# A nanobody against a barstar domain

The target was a barstar (barnase inhibitor) domain-containing protein from Bacteroidota.

Target sequence: MALILENTNQVEFHSDLNNLISPFKEKFKSLNWLVAEQDYLILDSSDSKFTNKINLDSDFFQFDGHELLDILEGHNIQFNWGIFCGMTNRLNYIREEDLPFADGNSRIWSHPDEFFYSNSEIEIICFDSSLTVLKFRDHKIEESWRRVFTDAKKLEK

Starting nanobody, numbered sequentially along the chain: QLQLVESGGGLVQPGGSLRLSCEASGFTIGDVTMYWYRQAPGKQRELVAFIVDDGFTHYADSVKGRFTISRDNAKNTVYLQMNSLRPEDTAIYYCAKAKNRHWNDDSYWGKGTPVTVSS

Predicted starting complex, target first:
Amino acid sequence: MALILENTNQVEFHSDLNNLISPFKEKFKSLNWLVAEQDYLILDSSDSKFTNKINLDSDFFQFDGHELLDILEGHNIQFNWGIFCGMTNRLNYIREEDLPFADGNSRIWSHPDEFFYSNSEIEIICFDSSLTVLKFRDHKIEESWRRVFTDAKKLEK
Amino acid sequence: QLQLVESGGGLVQPGGSLRLSCEASGFTIGDVTMYWYRQAPGKQRELVAFIVDDGFTHYADSVKGRFTISRDNAKNTVYLQMNSLRPEDTAIYYCAKAKNRHWNDDSYWGKGTPVTVSS
């Protein structure tokens, strides 16, 4: 089920991933994450392991969950855009035309229950610093998240 | 050369109406998703509405039922009809073009048109 969080005081900004993932942090660590369409600002100071790991010209990144969580906890990152697909296994090969995207993608809104990948357990869409969409395959994890983020609504067509 | 020119902003009383226009050149608006955003001083940019090439529309909860996005492909223009305006609608309103992945085309924003709602 797809959930939308917008127009809320429950986060300082709509792409505050550290706060957004806190109710499912153990699950987050257990997944392999594809990050695509990223557009972000690092709001803390200069000497960051993040910049050493990230090729700013890359169309996407893949991280294991521990690696990604270390990056998110070690920095103050504001994602203007970003799609995070948490999967049971890393993808071995990704064609550029098959990369997930949000900007100009009507299917997010017309087919809100659809995941980008069939093996995604959790997907997060940071939409231009304006809203966040989260999708959970596991209903128990979704309910745990909704109990914390009570302003979230079901994304309906 | 791409260009988006917003117009129709101004000063209006609460409960009033305005119609914003966004005239595009250098591309065909019917082929891409078009957005309206707004940003008030000291606040983050807010998605207001968008219209997709197939005619699907989306509205932020804060404006649903009051605002209507539409387009006129013959004039290459996107509109935002704003009714029942409230002081919290005060912002600079921006028209934006989404990326077109099939044409490897970048996003683009207009310069904005200011809207002030006050008594």

All structures and outcomes here were predicted by a model rather than measured, and real binding may differ.

## The CDRs around target Asp103

The first trial changed the binder's tyrosine 35 to serine in CDR1, and predicted binding became much weaker. Tyr35 had hydrogen-bonded to target Asp103 and the backbone of Gly104 while resting against Phe127. With serine, the nanobody could not be placed reliably on the target. Serine kept a hydroxyl group but probably lacked the reach and the packing surface of the ring. The starting design remained the incumbent, the best design so far.

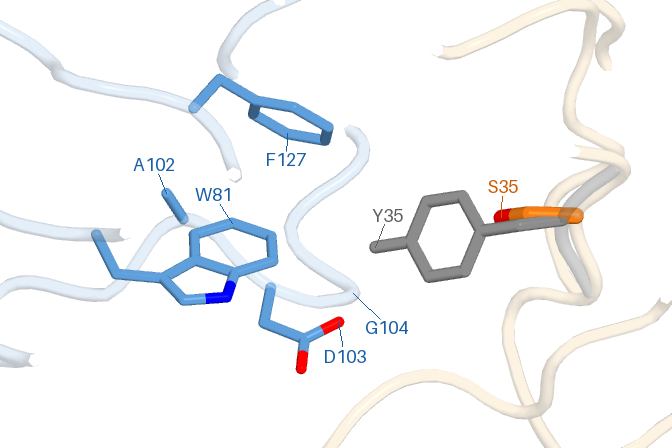
Tyrosine 35 to serine, laid onto the incumbent's pose, with the old side chain in gray, the new one in orange and target residues including Asp103, Gly104 and Phe127 in blue. These views use one predicted model apiece and draw its polar contacts as dashes; the discussion ignores those that don't recur across predictions.

The second trial combined tyrosine 35 to phenylalanine, valine 52 to alanine in CDR2 and arginine 101 to alanine in CDR3. Predicted binding was weaker. Phe35 lay against target Phe127 and Asp128 but had no hydroxyl for hydrogen bonding. Ala52 lost the valine's contact with target Ser106, and Ala101 gave up a salt bridge to target Glu37 and packing on Phe101, merely grazing Asp39. The binder shifted and found new contacts with target Glu6, Asn7 and Asn80, which apparently did not make up for the losses. The cost could not be assigned to any one mutation.

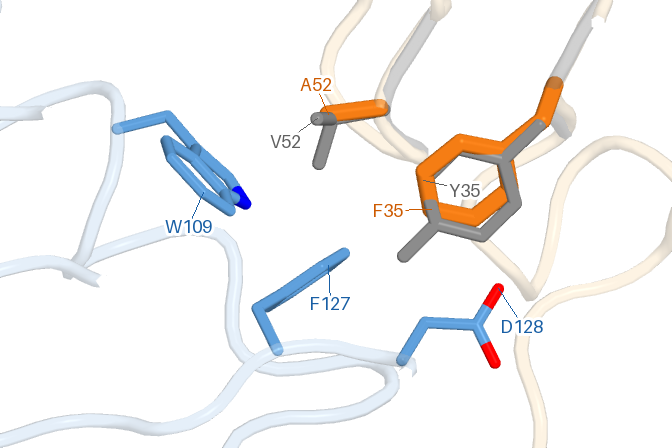
Tyrosine 35 to phenylalanine and valine 52 to alanine, with the old binder laid onto the new pose beside target Trp109, Phe127 and Asp128.

Changing lysine 99 to valine in CDR3, the third trial, gave weaker predicted binding. Lys99 had only brushed target Asp103, yet the variant had no dependable pose. So faint a contact explained little, although a long, positively charged side chain may have been useful near an acidic surface even without a close pairing.

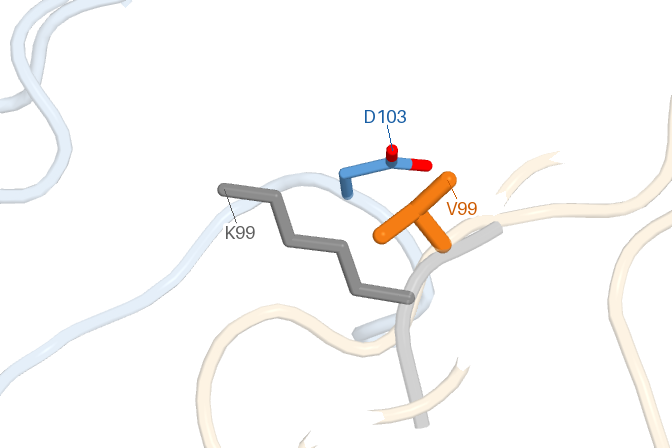
Lysine 99 to valine beside target Asp103.

## CDR2 and the target helix bearing Trp109

In the fourth trial, phenylalanine 56 to tryptophan in CDR2 left predicted binding about the same. Phe56 had rested on target Trp109 and Ser110, whereas the larger ring met Trp109 and Lys157. As the pose shifted, binder His58 exchanged its contact with target Trp109 for a hydrogen bond to Glu6, and binder Tyr35 lost its bond to target Gly104. Either aromatic side chain seemed able to cover this part of the helix, and the incumbent kept its phenylalanine.

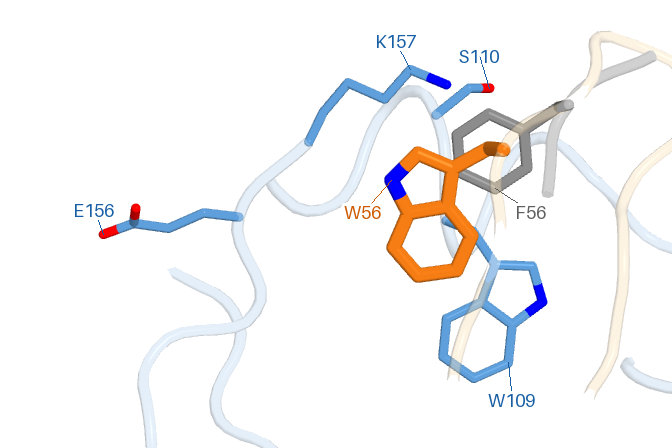
Phenylalanine 56 to tryptophan near target Trp109, Ser110, Glu156 and Lys157.

The fifth trial, valine 52 to tyrosine, made predicted binding far weaker. The compact valine had fitted against Ser106 in the target helix, and no convincing pose emerged with tyrosine. The likely cause was crowding: a large ring was acceptable at binder position 56, but position 52 appeared to have much less room.

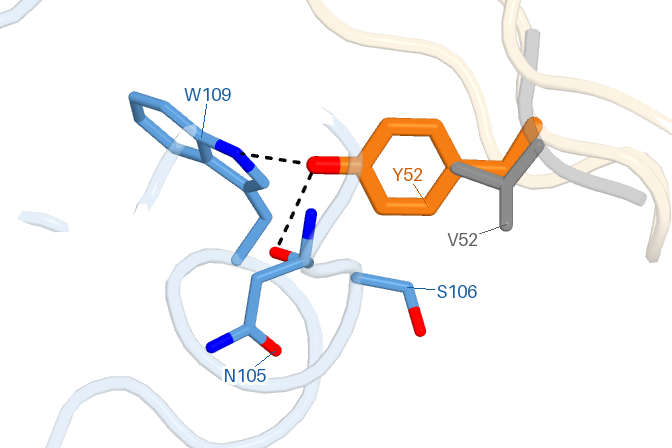
Valine 52 to tyrosine near target Asn105, Ser106 and Trp109.

The sixth trial joined phenylalanine 56 to leucine and histidine 58 to asparagine in CDR2 with alanine 98 to histidine and serine 107 to arginine in CDR3. Much weaker binding was predicted. Phe56 and His58 had both leaned on target Trp109, while Ala98 had packed against target Asp103 and Ser107 had just reached it. The variant had no reliable placement. Removing rings from the helix, adding bulk near the aspartate, or both could have been responsible.

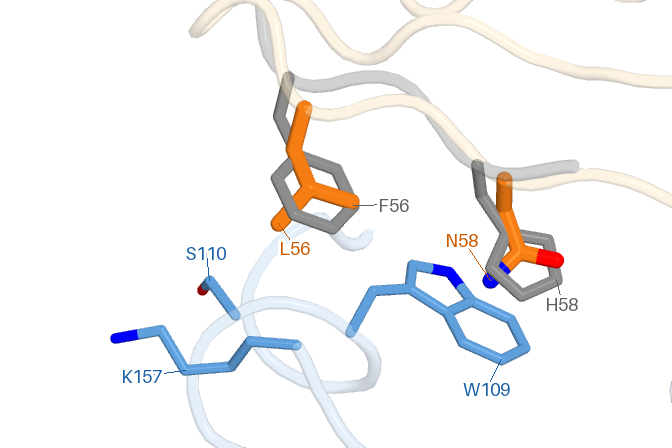
Phenylalanine 56 to leucine and histidine 58 to asparagine near target Trp109, Ser110 and Lys157.

## CDR3 and the target's acidic patch

With alanine 98 to glutamate, the seventh trial, predicted binding was weaker. The alanine's methyl group had sat against target Asp103, but the glutamate lay against Gly104 instead. A longer side chain carrying a negative charge was plausibly a poor neighbor for the aspartate, though the effects of size and charge could not be separated.

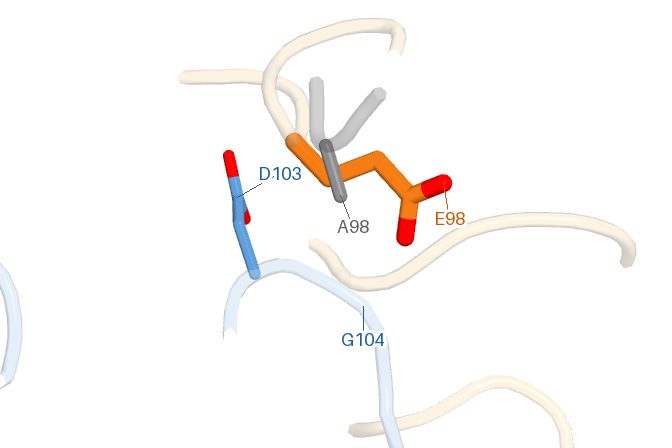
Alanine 98 to glutamate beside target Asp103 and Gly104.

The eighth trial brought together valine 52 to histidine, alanine 98 to leucine and lysine 99 to tyrosine. Predicted binding was far weaker than the incumbent's. The original residues had faced target Ser106 from position 52 and Asp103 from positions 98 and 99, and their replacements yielded no trustworthy pose. Each added bulk close to the backbone, so crowding was a reasonable inference, without any one position being singled out.

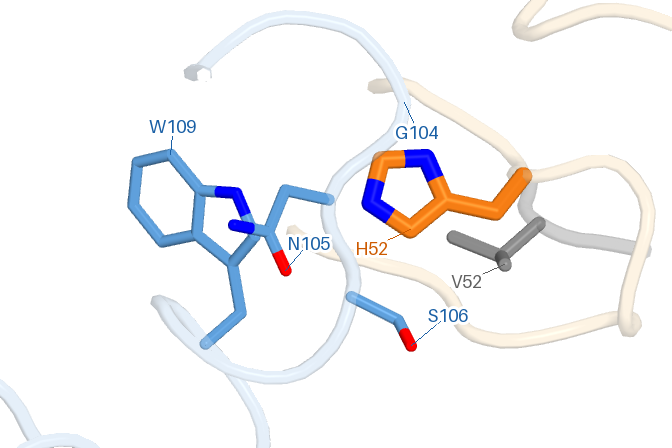
Valine 52 to histidine near target Gly104, Asn105, Ser106 and Trp109.

The ninth trial changed phenylalanine 50 to valine and histidine 58 to methionine in CDR2, along with lysine 99 to histidine and arginine 101 to methionine. The result was much weaker predicted binding. Phe50 and His58 had packed against target Trp109, Lys99 had lain near target Asp103, and Arg101 had paired with target Glu37 while touching Phe101. The new complex was too uncertain to interpret, but the mutations removed both aromatic surface and positive charge, and either loss might have mattered.

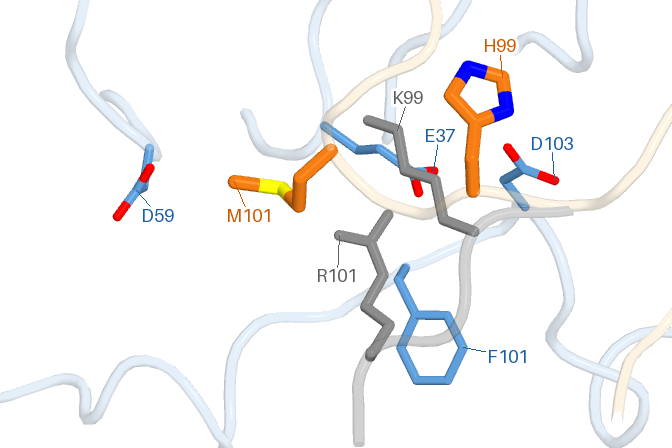
Arginine 101 to methionine and lysine 99 to histidine, laid onto the incumbent's pose near target Glu37, Asp59, Phe101 and Asp103.

The tenth trial combined glycine 30 to serine in CDR1 with lysine 99 to arginine and serine 107 to glutamine. Predicted binding was stronger, and this variant became the incumbent. Where Lys99 and Ser107 had scarcely reached target Asp103, both new residues packed against it. Arg99 also formed a salt bridge with target Glu37, and Gln107 hydrogen-bonded to the aspartate. Ser30, like the glycine, made no lasting contact.

The pose shifted as well. Among other changes, binder Val52 reached target Trp109 and binder His58 bonded to target Glu6, while binder Tyr35 lost its bond to target Gly104. Longer hydrogen-bond donors in CDR3 seemed to suit the acidic patch, although the trial did not isolate any of the mutations.

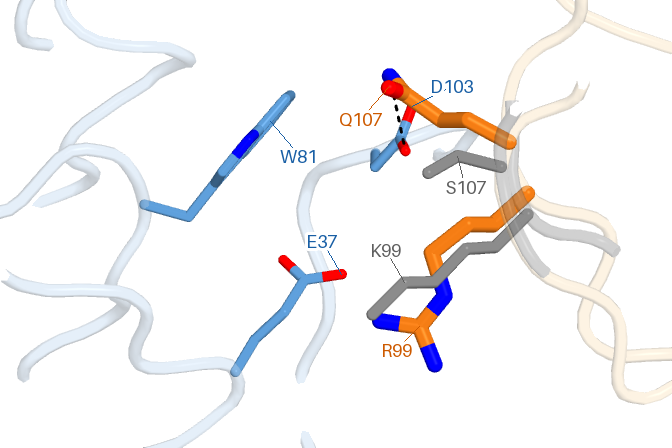
Lysine 99 to arginine and serine 107 to glutamine near target Glu37, Trp81 and Asp103.

In the eleventh trial, arginine 99 to tyrosine made predicted binding much weaker. The arginine had bridged to target Glu37 and lain against Asp103, and without it the binder had no well-defined position. A rigid, neutral ring presumably could not replace a flexible cation among these carboxylates, a reading consistent with the earlier valine variant.

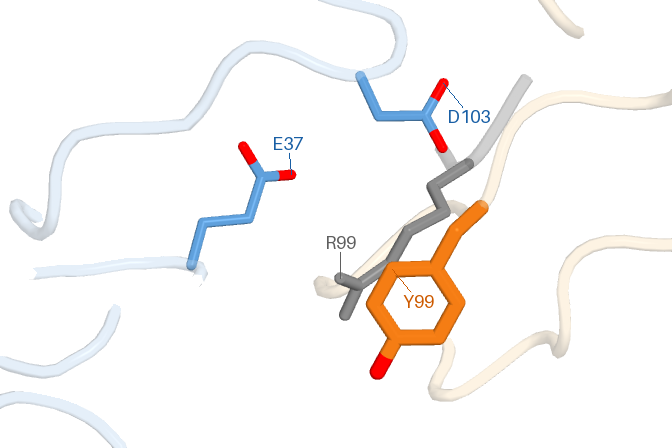
Arginine 99 to tyrosine beside target Glu37 and Asp103.

## CDR2 from target Ser106 to Glu6

The twelfth trial changed valine 52 to threonine and gave stronger predicted binding, so the mutation was carried forward. Val52 had touched target Ser106 and Trp109, while Thr52 touched only Ser106. Elsewhere, binder Phe50 gained contact with target Phe127, and binder Arg99 formed a salt bridge with target Asp103. Threonine kept valine's small, branched shape with a hydroxyl in place of a methyl group, which may have suited the polar serine. No hydrogen bond from Thr52 to the target appeared, however, so the benefit may have come indirectly, from the way the rest of the interface settled.

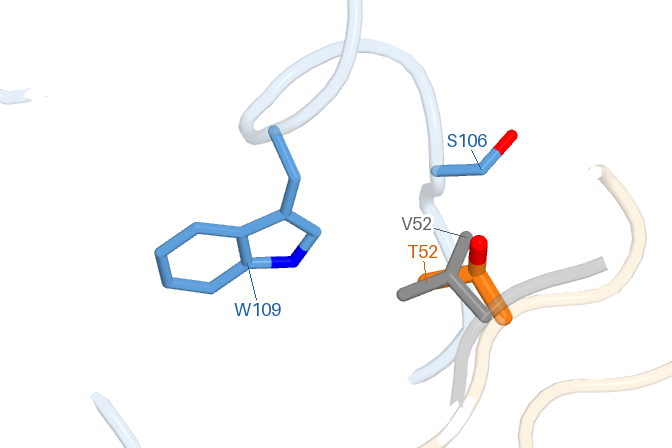
Valine 52 to threonine beside target Ser106 and Trp109.

The thirteenth trial joined tyrosine 35 to arginine with the CDR2 mutations aspartate 54 to serine, histidine 58 to arginine and tyrosine 59 to phenylalanine. Binding was predicted to be far weaker. Tyr35 had bonded to target Asp103 and packed against Phe127, and His58 had bonded to target Glu6, whereas Asp54 and Tyr59 had made only glancing contacts. No credible pose remained. The loss of Tyr35 was a plausible contributor, given the first trial, and placing arginines near acidic residues was evidently not sufficient in itself.

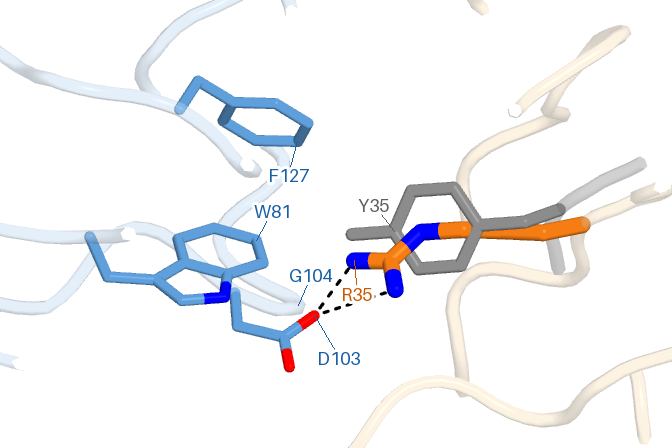
Tyrosine 35 to arginine near target Trp81, Asp103, Gly104 and Phe127.

The fourteenth trial joined histidine 58 to tyrosine with the CDR3 mutations alanine 98 to serine, asparagine 100 to aspartate and tryptophan 103 to threonine. Predicted binding grew stronger, and all four passed into the incumbent. Tyr58 kept the hydrogen bond to target Glu6 and added packing against Glu6 and Leu131. Ser98 sat against target Asp103 as the alanine had, while binder positions 100 and 103 made no steady contact before or after. Hydrogen bonds were lost from binder Gln107 to target Asp103 and from binder Arg101 to the backbone of target Glu96. The larger ring at position 58 offered the most visible explanation, but it was not tested alone.

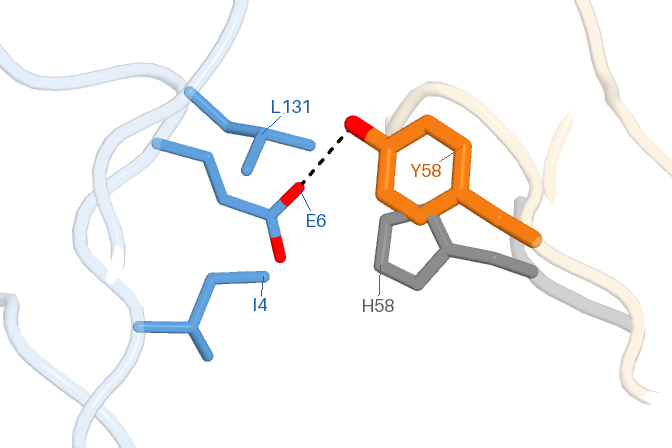
Histidine 58 to tyrosine near target Ile4, Glu6 and Leu131.

## The target surface from Glu97 to Ser106

The fifteenth trial changed threonine 52 to arginine and aspartate 53 to lysine in CDR2, together with arginine 101 to glutamine. Predicted binding became much weaker. Thr52 had packed against target Ser106, and Asp53 had hydrogen-bonded to it. Binder Arg101 had rested on target Phe101 and bonded to the target backbone at Glu97 and Leu99. The variant could not be positioned with confidence. Crowding at position 52 would have fitted the earlier trials, but the charge reversal at 53 or the shorter, neutral residue at 101 could also have contributed.

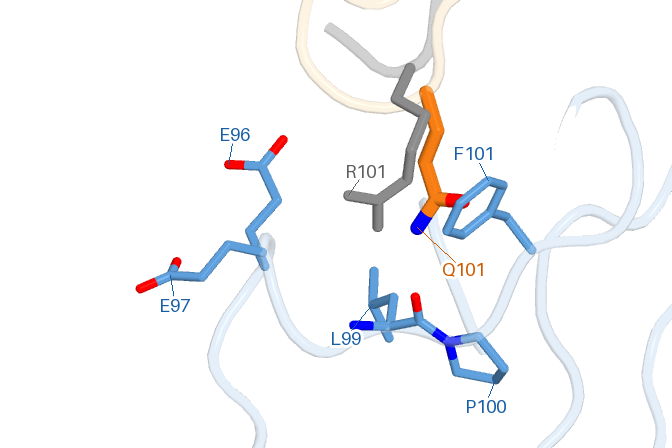
Arginine 101 to glutamine, laid onto the incumbent's pose near target Glu96, Glu97, Leu99 and Phe101.

In the sixteenth trial, arginine 99 to serine led to weaker predicted binding. In the incumbent, Arg99 had packed against target Trp81 and held Asp103 through a salt bridge and a backbone hydrogen bond. Serine kept the backbone bond and offered its own hydroxyl to the aspartate, and binder Gln107 regained its bond there too. These neutral interactions apparently could not match the arginine's charge and its reach to the tryptophan, and Arg99 was retained.

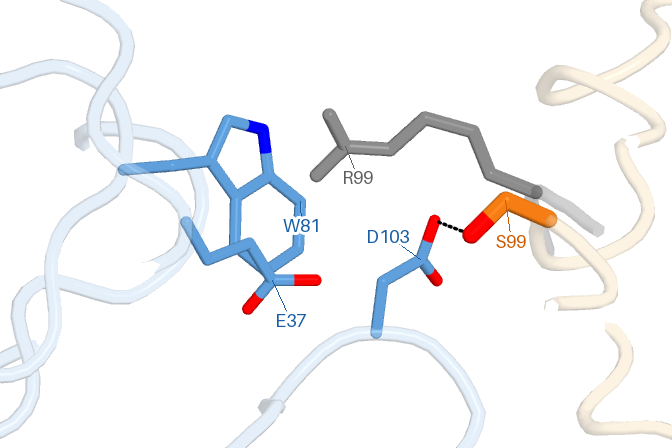
Arginine 99 to serine near target Glu37, Trp81 and Asp103.

## The interface as a whole

The best design overall came from the fourteenth trial, with a confidently modelled interface and much stronger predicted binding than the starting nanobody. It carried the new residues Ser30, Thr52, Tyr58, Ser98, Arg99, Asp100, Thr103 and Gln107.

Final sequence: QLQLVESGGGLVQPGGSLRLSCEASGFTISDVTMYWYRQAPGKQRELVAFITDDGFTYYADSVKGRFTISRDNAKNTVYLQMNSLRPEDTAIYYCAKSRDRHTNDDQYWGKGTPVTVSS

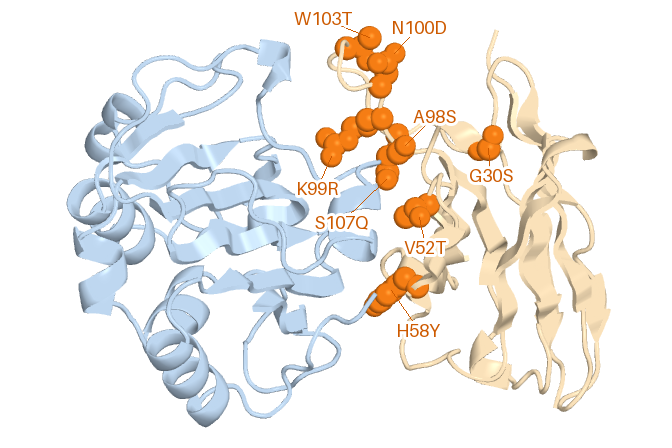
The whole final complex, with the target in pale blue, the binder in pale orange and the side chains that differ from the start as orange spheres.

The predictions favored a binder that surrounded target Asp103 with a tyrosine at position 35, a small neutral residue at 98 and a long cation, arginine, at 99. A further arginine at binder position 101 lay along the neighboring target backbone and Phe101. At the target helix, they favored aromatic residues at binder positions 50 and 56 against Trp109, and a compact residue at 52 against Ser106, with threonine preferred to valine. Binder Asp53 and Asp54 added hydrogen bonds to the serines of that helix. Binder Tyr58 engaged target Glu6 and Leu131, and the unmutated framework residues Tyr37, Leu47 and Asp61 met target Asp128, Ser130 and Asn7, respectively, although the separate worth of these contacts was unknown.

On the evidence of single mutations, the predictions disfavored shrinking Tyr35 to serine, placing a large ring at 52, putting glutamate at 98 and giving up the long, positive side chain at 99. Less directly, the combined mutations argued against stripping the aromatic rings from CDR2 or replacing Arg101.